Researcher: The target is a lipoprotein from Gammaproteobacteria, possibly just one domain of it.

Target sequence: MRLSSCLKSVVALSLAGLLGACSNYHYKEYQGDWAPETVTPHDLSGNQADAPVVYFATVRYRALGVPFHRLLLATHVDDQLLEGAGRRSILDIAGKQALRLKPGKHSLSWCWASMNALGTGGGKCGFTARDVEFRAGKRYIVDFDTVDAINGPPGRETMTITITSEIRDLDTQEVVYPPKGSEALTKSMDG

Starting minibinder: MSDLDLFLQQLEDGEKALEKALENGDDPFEPQYDEDDGSFYFIGSPIALIFVILYIIYKRIFLGQ

Computed backbone of the complex, before any changes:
Amino acid sequence: MRLSSCLKSVVALSLAGLLGACSNYHYKEYQGDWAPETVTPHDLSGNQADAPVVYFATVRYRALGVPFHRLLLATHVDDQLLEGAGRRSILDIAGKQALRLKPGKHSLSWCWASMNALGTGGGKCGFTARDVEFRAGKRYIVDFDTVDAINGPPGRETMTITITSEIRDLDTQEVVYPPKGSEALTKSMDG
Amino acid sequence: MSDLDLFLQQLEDGEKALEKALENGDDPFEPQYDEDDGSFYFIGSPIALIFVILYIIYKRIFLGQ
Repeated sequence: MRLSSCLKSVVALSLAGLLGACSNYHYKEYQGDWAPETVTPHDLSGNQADAPVVYFATVRYRALGVPFHRLLLATHVDDQLLEGAGRRSILDIAGKQALRLKPGKHSLSWCWASMNALGTGGGKCGFTARDVEFRAGKRYIVDFDTVDAINGPPGRETMTITITSEIRDLDTQEVVYPPKGSEALTKSMDG
Repeated sequence: MSDLDLFLQQLEDGEKALEKALENGDDPFEPQYDEDDGSFYFIGSPIALIFVILYIIYKRIFLGQ
């Protein structure tokens, strides 16, 4: 689809206004590239010094100079809903970008979300990994990959986003979930 | 996929959120859920809502949608 000159002008003016009024809490949180040193884990280990840490990936990109984010947000540990992960606060990132867990087996659930700095977007919940062994002293990452497909006739195109997610040892990059030979954690959404 | 296509797709997500909020009588700034497939859509700021409304108006006036 090609936009008219009017829509292009509205987008340009919006970008200028956004740069001058960047006070959105979520916008500030989403502007940096992800790195372990920039995220404070939510502690569920009882302050255990060698607690395993599980990070949830964020990917940042830009479109028309506007920051866009695609990220994972933790929702459940051992089938218990995390504080701030309810339906009304699903996009609140505090405490959902990294977890410190007691060593041992846990089940995790998470959402994938996509948004721009203006604050529109969508996502998909229900990614679940069951009975994953998290060892003391180790770091893990829940990561994702996406395939974006544009379908339909000109002027009425739709986008399908297929999200595949996995848990890896952060340092070795070995996949710890899904188990080797198991089906990938894959979900699709129409945009 | 062009940068503009990506941005417009995000406005489509905002439109879905607004439509569901109006249908359900919900706050347009709360996430809206599709219970059948586990998807959700949102408008997270008043600035974003303005752009979603402008996008809807543009589609109706200039594209006949």

Modeller: All structures and binding changes here are computed predictions, not measurements.

Researcher: What does Asp13Gly/Tyr33Met do to the binder?

Modeller: It is predicted to be tolerated, ranking about level with the starting design, which remains the incumbent. Met33, in the first strand, still lies against target Arg87 but loses tyrosine's hydrogen bond to its backbone. Gly13 only grazes target Gly121, where aspartate rested.

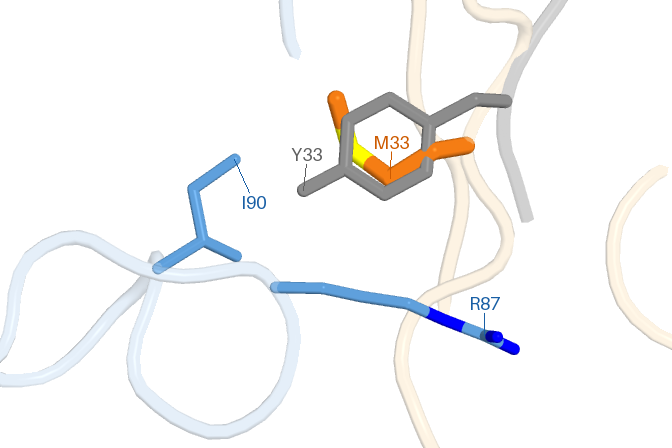
Tyr33Met beside target Arg87 and Ile90, with the old side chain gray, the new one orange and target residues blue. Throughout, dashed lines are the polar contacts of just the one model drawn; the text follows the consensus of the predictions, so the two can differ.

Researcher: And Tyr33Gln/Gln65Asn?

Modeller: That ranks lower. Gln33 loses hold of target Arg87, and binder Glu30 loses its salt bridge to Arg88. Position 65 makes no lasting contact either way, so the loss at 33 is the likelier cause.

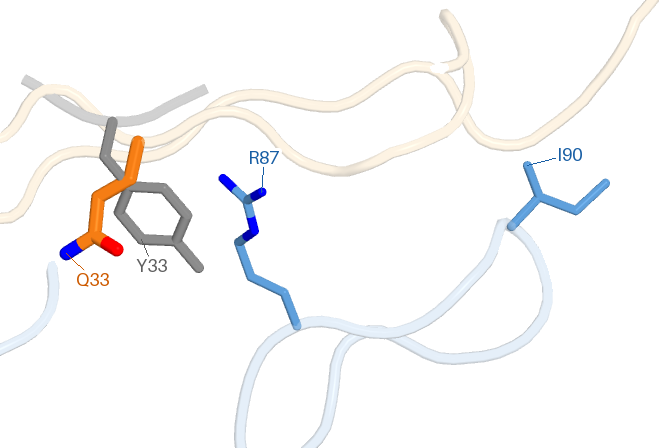
Tyr33Gln with target Arg87 and Ile90.

Researcher: What about Leu6Phe/Phe42Trp?

Modeller: The pair is predicted to impair binding. In the first helix, Phe6 trades target Phe68 for Arg70. In the second strand, Trp42 keeps its backbone pairing with target Gly121 but exchanges Leu91 and Gly122 for Ile93. Either larger side chain may fit poorly.

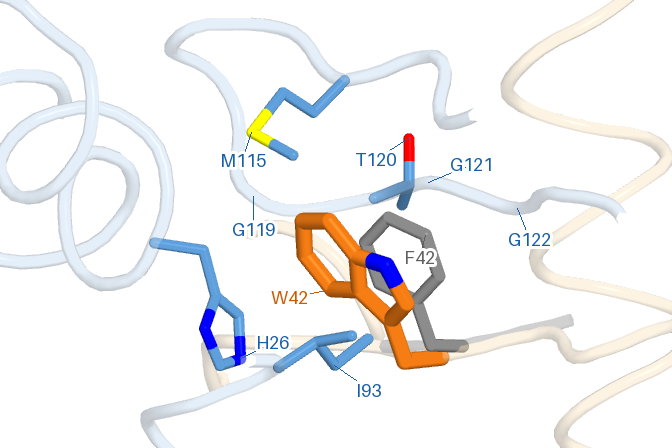
Phe42Trp among target Ile93, Met115 and Gly119 to Gly122.

Researcher: How does Tyr33His/Phe40His fare?

Modeller: It ranks far lower, and the binder cannot be placed reliably. In the incumbent, Phe40 lies against target Ile90, Leu91 and Gly122 to Cys125. Polar histidine may suit that greasy patch badly, though position 33 also changes.

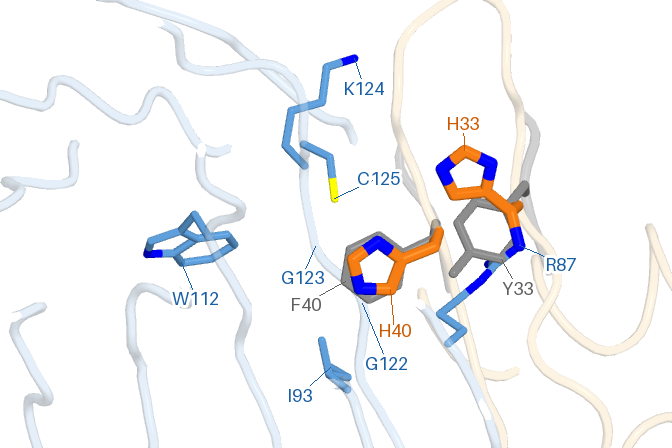
Tyr33His/Phe40His near target Arg87 and Gly122 to Cys125.

Researcher: And Leu11Met/Tyr33Asp?

Modeller: This is expected to hurt. Asp33 forms a salt bridge with target Arg87, but binder Glu35 and Glu30 lose theirs to Arg87 and Arg88. Helix position 11 stays marginal. Perhaps nonpolar bulk along the arginine serves better than another acid.

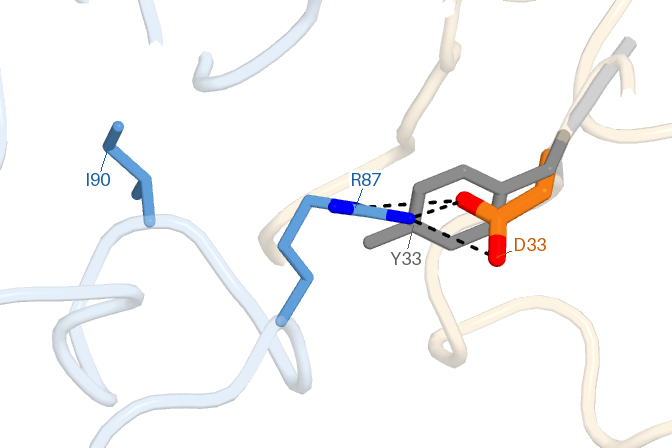
Tyr33Asp with target Arg87 and Ile90.

Researcher: What happens with Gly38Tyr/Phe40His?

Modeller: It is predicted to be severely damaging. The binder shifts, and Tyr38 reaches target Arg88. Both strand positions keep their backbone hydrogen bonds, to target Cys125 and Gly123, but His40 loses phenylalanine's packing. Both His40 variants fare badly, suggesting that ring matters, although neither isolates it.

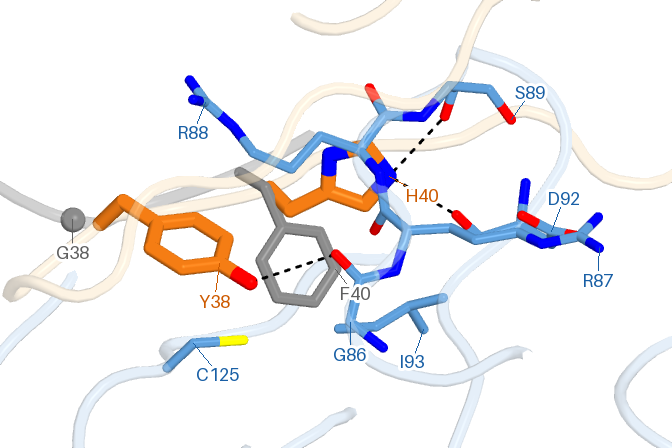
Gly38Tyr/Phe40His near target Arg87, Arg88 and Cys125.

Researcher: What about Gln9Phe/Gly44Lys?

Modeller: It is predicted to improve binding and becomes the incumbent. Phe9, in the first helix, gives up a hydrogen bond to target Gly191 but spreads across Met159 to Ile161 and Met189 to Gly191. Loop residue Lys44 keeps the backbone bond to target Gly119 and adds contact with Leu91. Either could help by covering nonpolar surface.

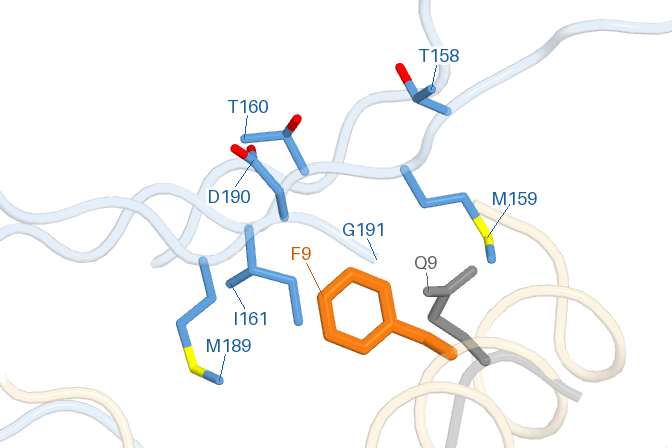
Gln9Phe against target Thr158 to Ile161 and Met189 to Gly191.

Researcher: Then Phe9Tyr/Lys44Gly?

Modeller: It ranks below the new incumbent. Tyr9 retains only target Met159, and Gly44 loses Leu91. Both give up packing, so either could be responsible.

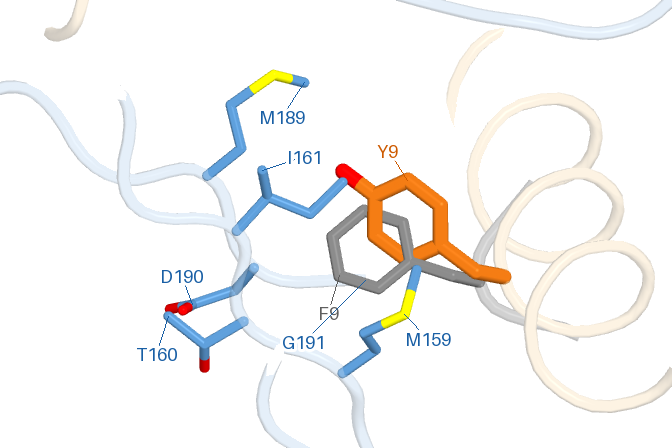
Phe9Tyr with target Met159 to Ile161 and Met189 to Gly191.

Researcher: And Phe9Gln/Glu19Lys?

Modeller: Predicted binding is essentially unchanged. Gln9 touches only target Met159 and Gly191, and position 19 stays clear of the target. That hints that Lys44 matters more than Phe9, unless the charge reversal at 19 compensates. The incumbent keeps Phe9.

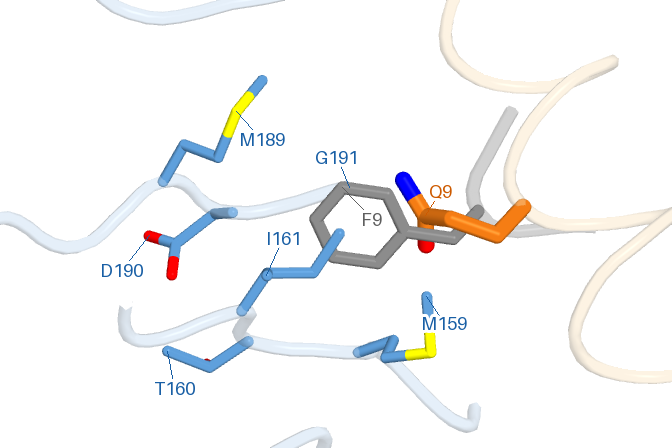
Phe9Gln with target Met159 to Ile161 and Met189 to Gly191.

Researcher: How does Asp13Leu/Tyr41His compare?

Modeller: It ranks about level, so it is not kept. Leu13 still meets target Gly121 but cannot hydrogen-bond to Gly122 as aspartate now does. Strand position 41 only brushes the target with either ring.

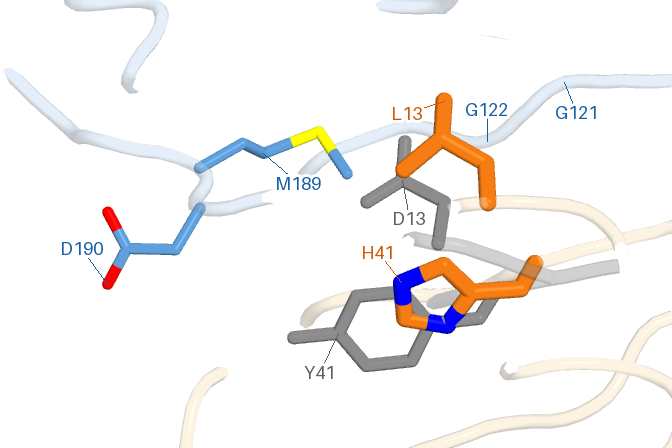
Asp13Leu/Tyr41His near target Gly121, Gly122, Met189 and Asp190.

Researcher: What about Lys16Glu/Asp37Glu?

Modeller: These are predicted to be tolerated, without displacing the incumbent. Glu37 preserves the loop's salt bridge to target Lys124, so either acid seems to serve. Glu16 drops the helix's hydrogen bond to target Asp190, and binder Ser39 loses its own to Lys124.

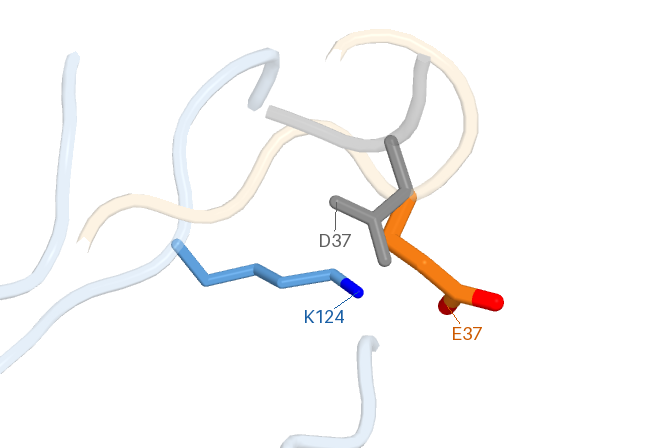
Asp37Glu beside target Lys124.

Researcher: And Glu35Gln/Ser39Phe?

Modeller: They are expected to hurt greatly, leaving no dependable bound arrangement. Gln35 lacks the charge that pairs with target Arg87, and Phe39 replaces a small hydroxyl next to Lys124 with a bulky ring. Since Ser39's bond appears dispensable, crowding or the lost charge seems more likely to blame.

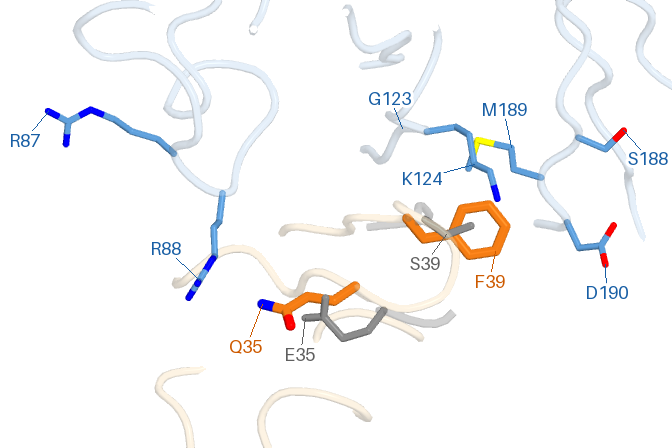
Glu35Gln/Ser39Phe near target Arg87, Arg88 and Lys124.

Researcher: What does Glu12Ser/Leu54Ile do?

Modeller: The pair is predicted to be advantageous and is carried forward as the incumbent. Ser12 touches target Gly191 just as glutamate does, and position 54, in the second helix, has no persistent target contact. The contacts do not explain the gain.

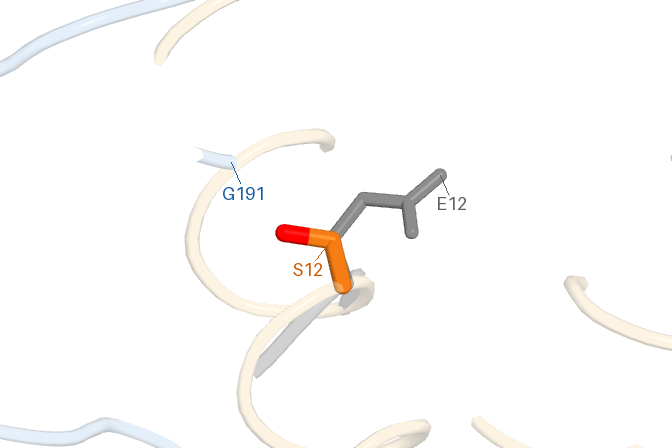
Glu12Ser beside target Gly191.

Researcher: And Asp13Trp/Phe51Tyr?

Modeller: It ranks about the same and is not adopted. Trp13 reaches much further, to target Trp112, Ser114, Ile161 and Met189, while binder Phe9 loses Met189. Tyr51, in the second helix, stays against target Leu118. A broader footprint need not improve the prediction.

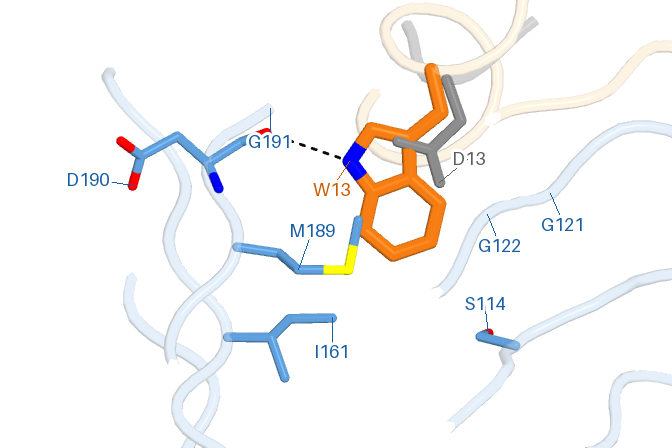
Asp13Trp among target Ser114, Gly121, Gly122, Ile161 and Met189.

Researcher: How about Phe7Tyr/Phe51Gln?

Modeller: The prediction is neutral, and the incumbent stands. Tyr7 keeps target Phe68 and Leu118 while swapping Val66 for Leu19. Gln51 moves from target Leu118 to Leu15 and Leu18. These helix positions seem adaptable.

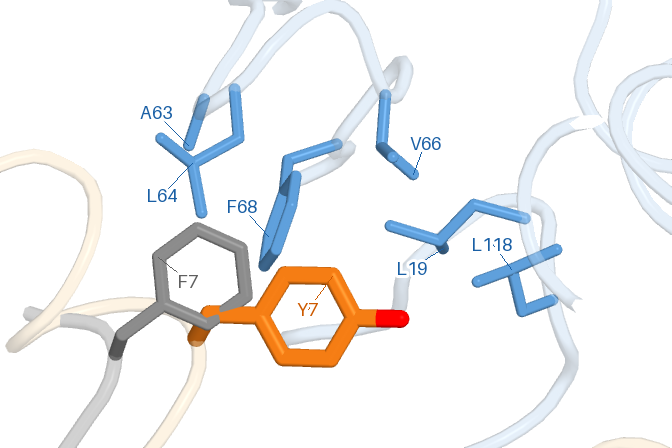
Phe7Tyr near target Leu19, Val66, Phe68 and Leu118.

Researcher: What happens with Phe42Ile/Ile43His?

Modeller: It is predicted to impair binding sharply. Ile42 keeps the backbone pairing but loses target Gly119, Thr120 and Gly122, while position 43 remains peripheral. A flat ring probably covers this glycine-rich strand better than a branched chain, though His43 may contribute.

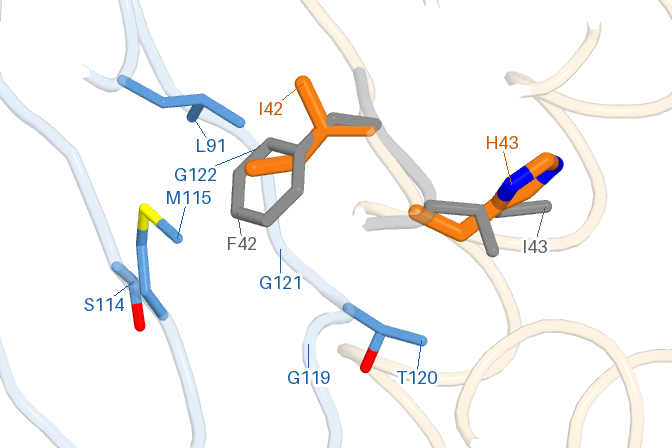
Phe42Ile/Ile43His with target Leu91, Met115 and Gly119 to Gly122.

Researcher: And Asp3Tyr/Phe42Met?

Modeller: This variant ranks lower. Met42 loses the same target contacts as isoleucine. Tyr3, at the start of the first helix, keeps target Ala63 but loses Leu64, including aspartate's hydrogen bond to its backbone. Both losses may count.

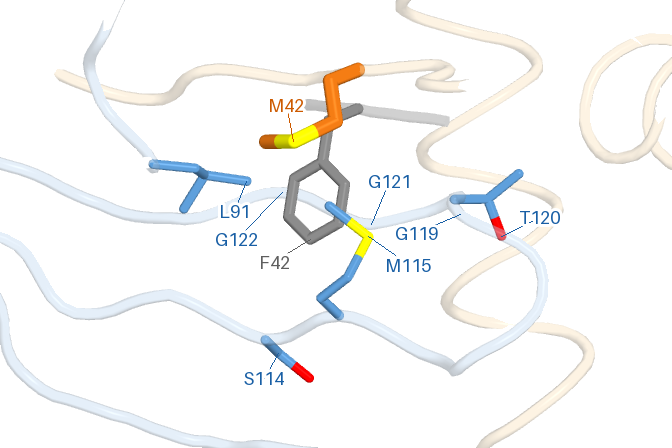
Phe42Met with target Leu91, Met115 and Gly119 to Gly122.

Researcher: What about Asp3Leu/Gln10Lys?

Modeller: It is predicted to be strongly damaging. Leu3 touches target Ala63 and Leu64 but lacks the hydrogen bond. Lys10 keeps target Phe68 and Ser114, loses Asn116, and bonds to Thr120 and Gly191, while binder Phe7 leaves Phe68. The helix may sit less well, but the substitutions cannot be separated.

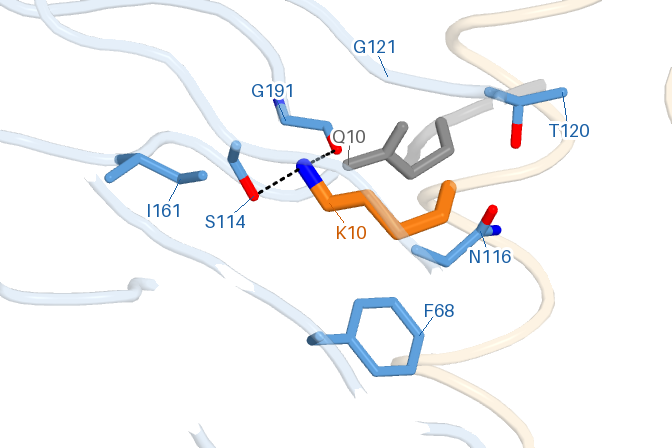
Gln10Lys among target Phe68, Ser114, Asn116, Thr120 and Gly191.

Researcher: Which design is best overall?

Modeller: The one carrying Gln9Phe/Glu12Ser/Gly44Lys/Leu54Ile. It ranks far above the start, with a confidently predicted interface.

Final sequence: MSDLDLFLFQLSDGEKALEKALENGDDPFEPQYDEDDGSFYFIKSPIALIFVIIYIIYKRIFLGQ

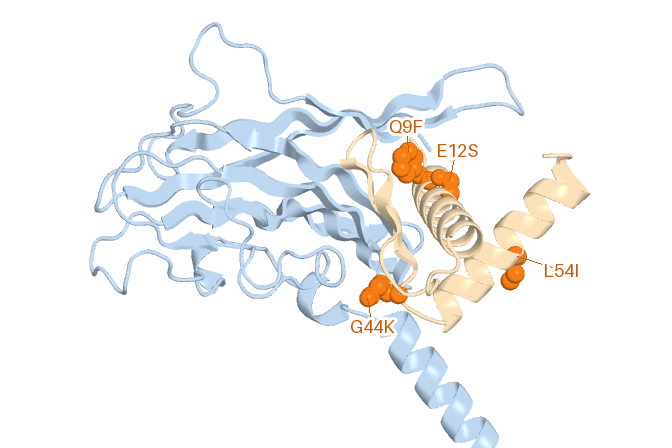
The final complex, with the target pale blue, the binder pale orange and side chains that differ from the start as orange spheres.

Researcher: So what does this target want from a binder?

Modeller: Though substitutions come in pairs, the predictions favor a strand pairing with target Gly119 to Cys125, with phenylalanine at binder positions 40 and 42 covering that stretch and Leu91. Lys44 extends the cover. They also favor tyrosine or methionine at 33 against target Arg87, acids at 35 and 37 for Arg87 and Lys124, and small residues at 38 and 39.

In the binder's first helix, they favor Asp3 and Gln10 as hydrogen-bonding anchors. Phe9 fits, though glutamine may suffice, and Ser12 with Ile54 is preferred for unclear reasons. Binder positions 13 and 51 accept varied side chains. The predictions argue against histidine at 40, bulkier or nonaromatic residues at 42, glutamine, aspartate or histidine at 33, and giving up the aspartate at 3.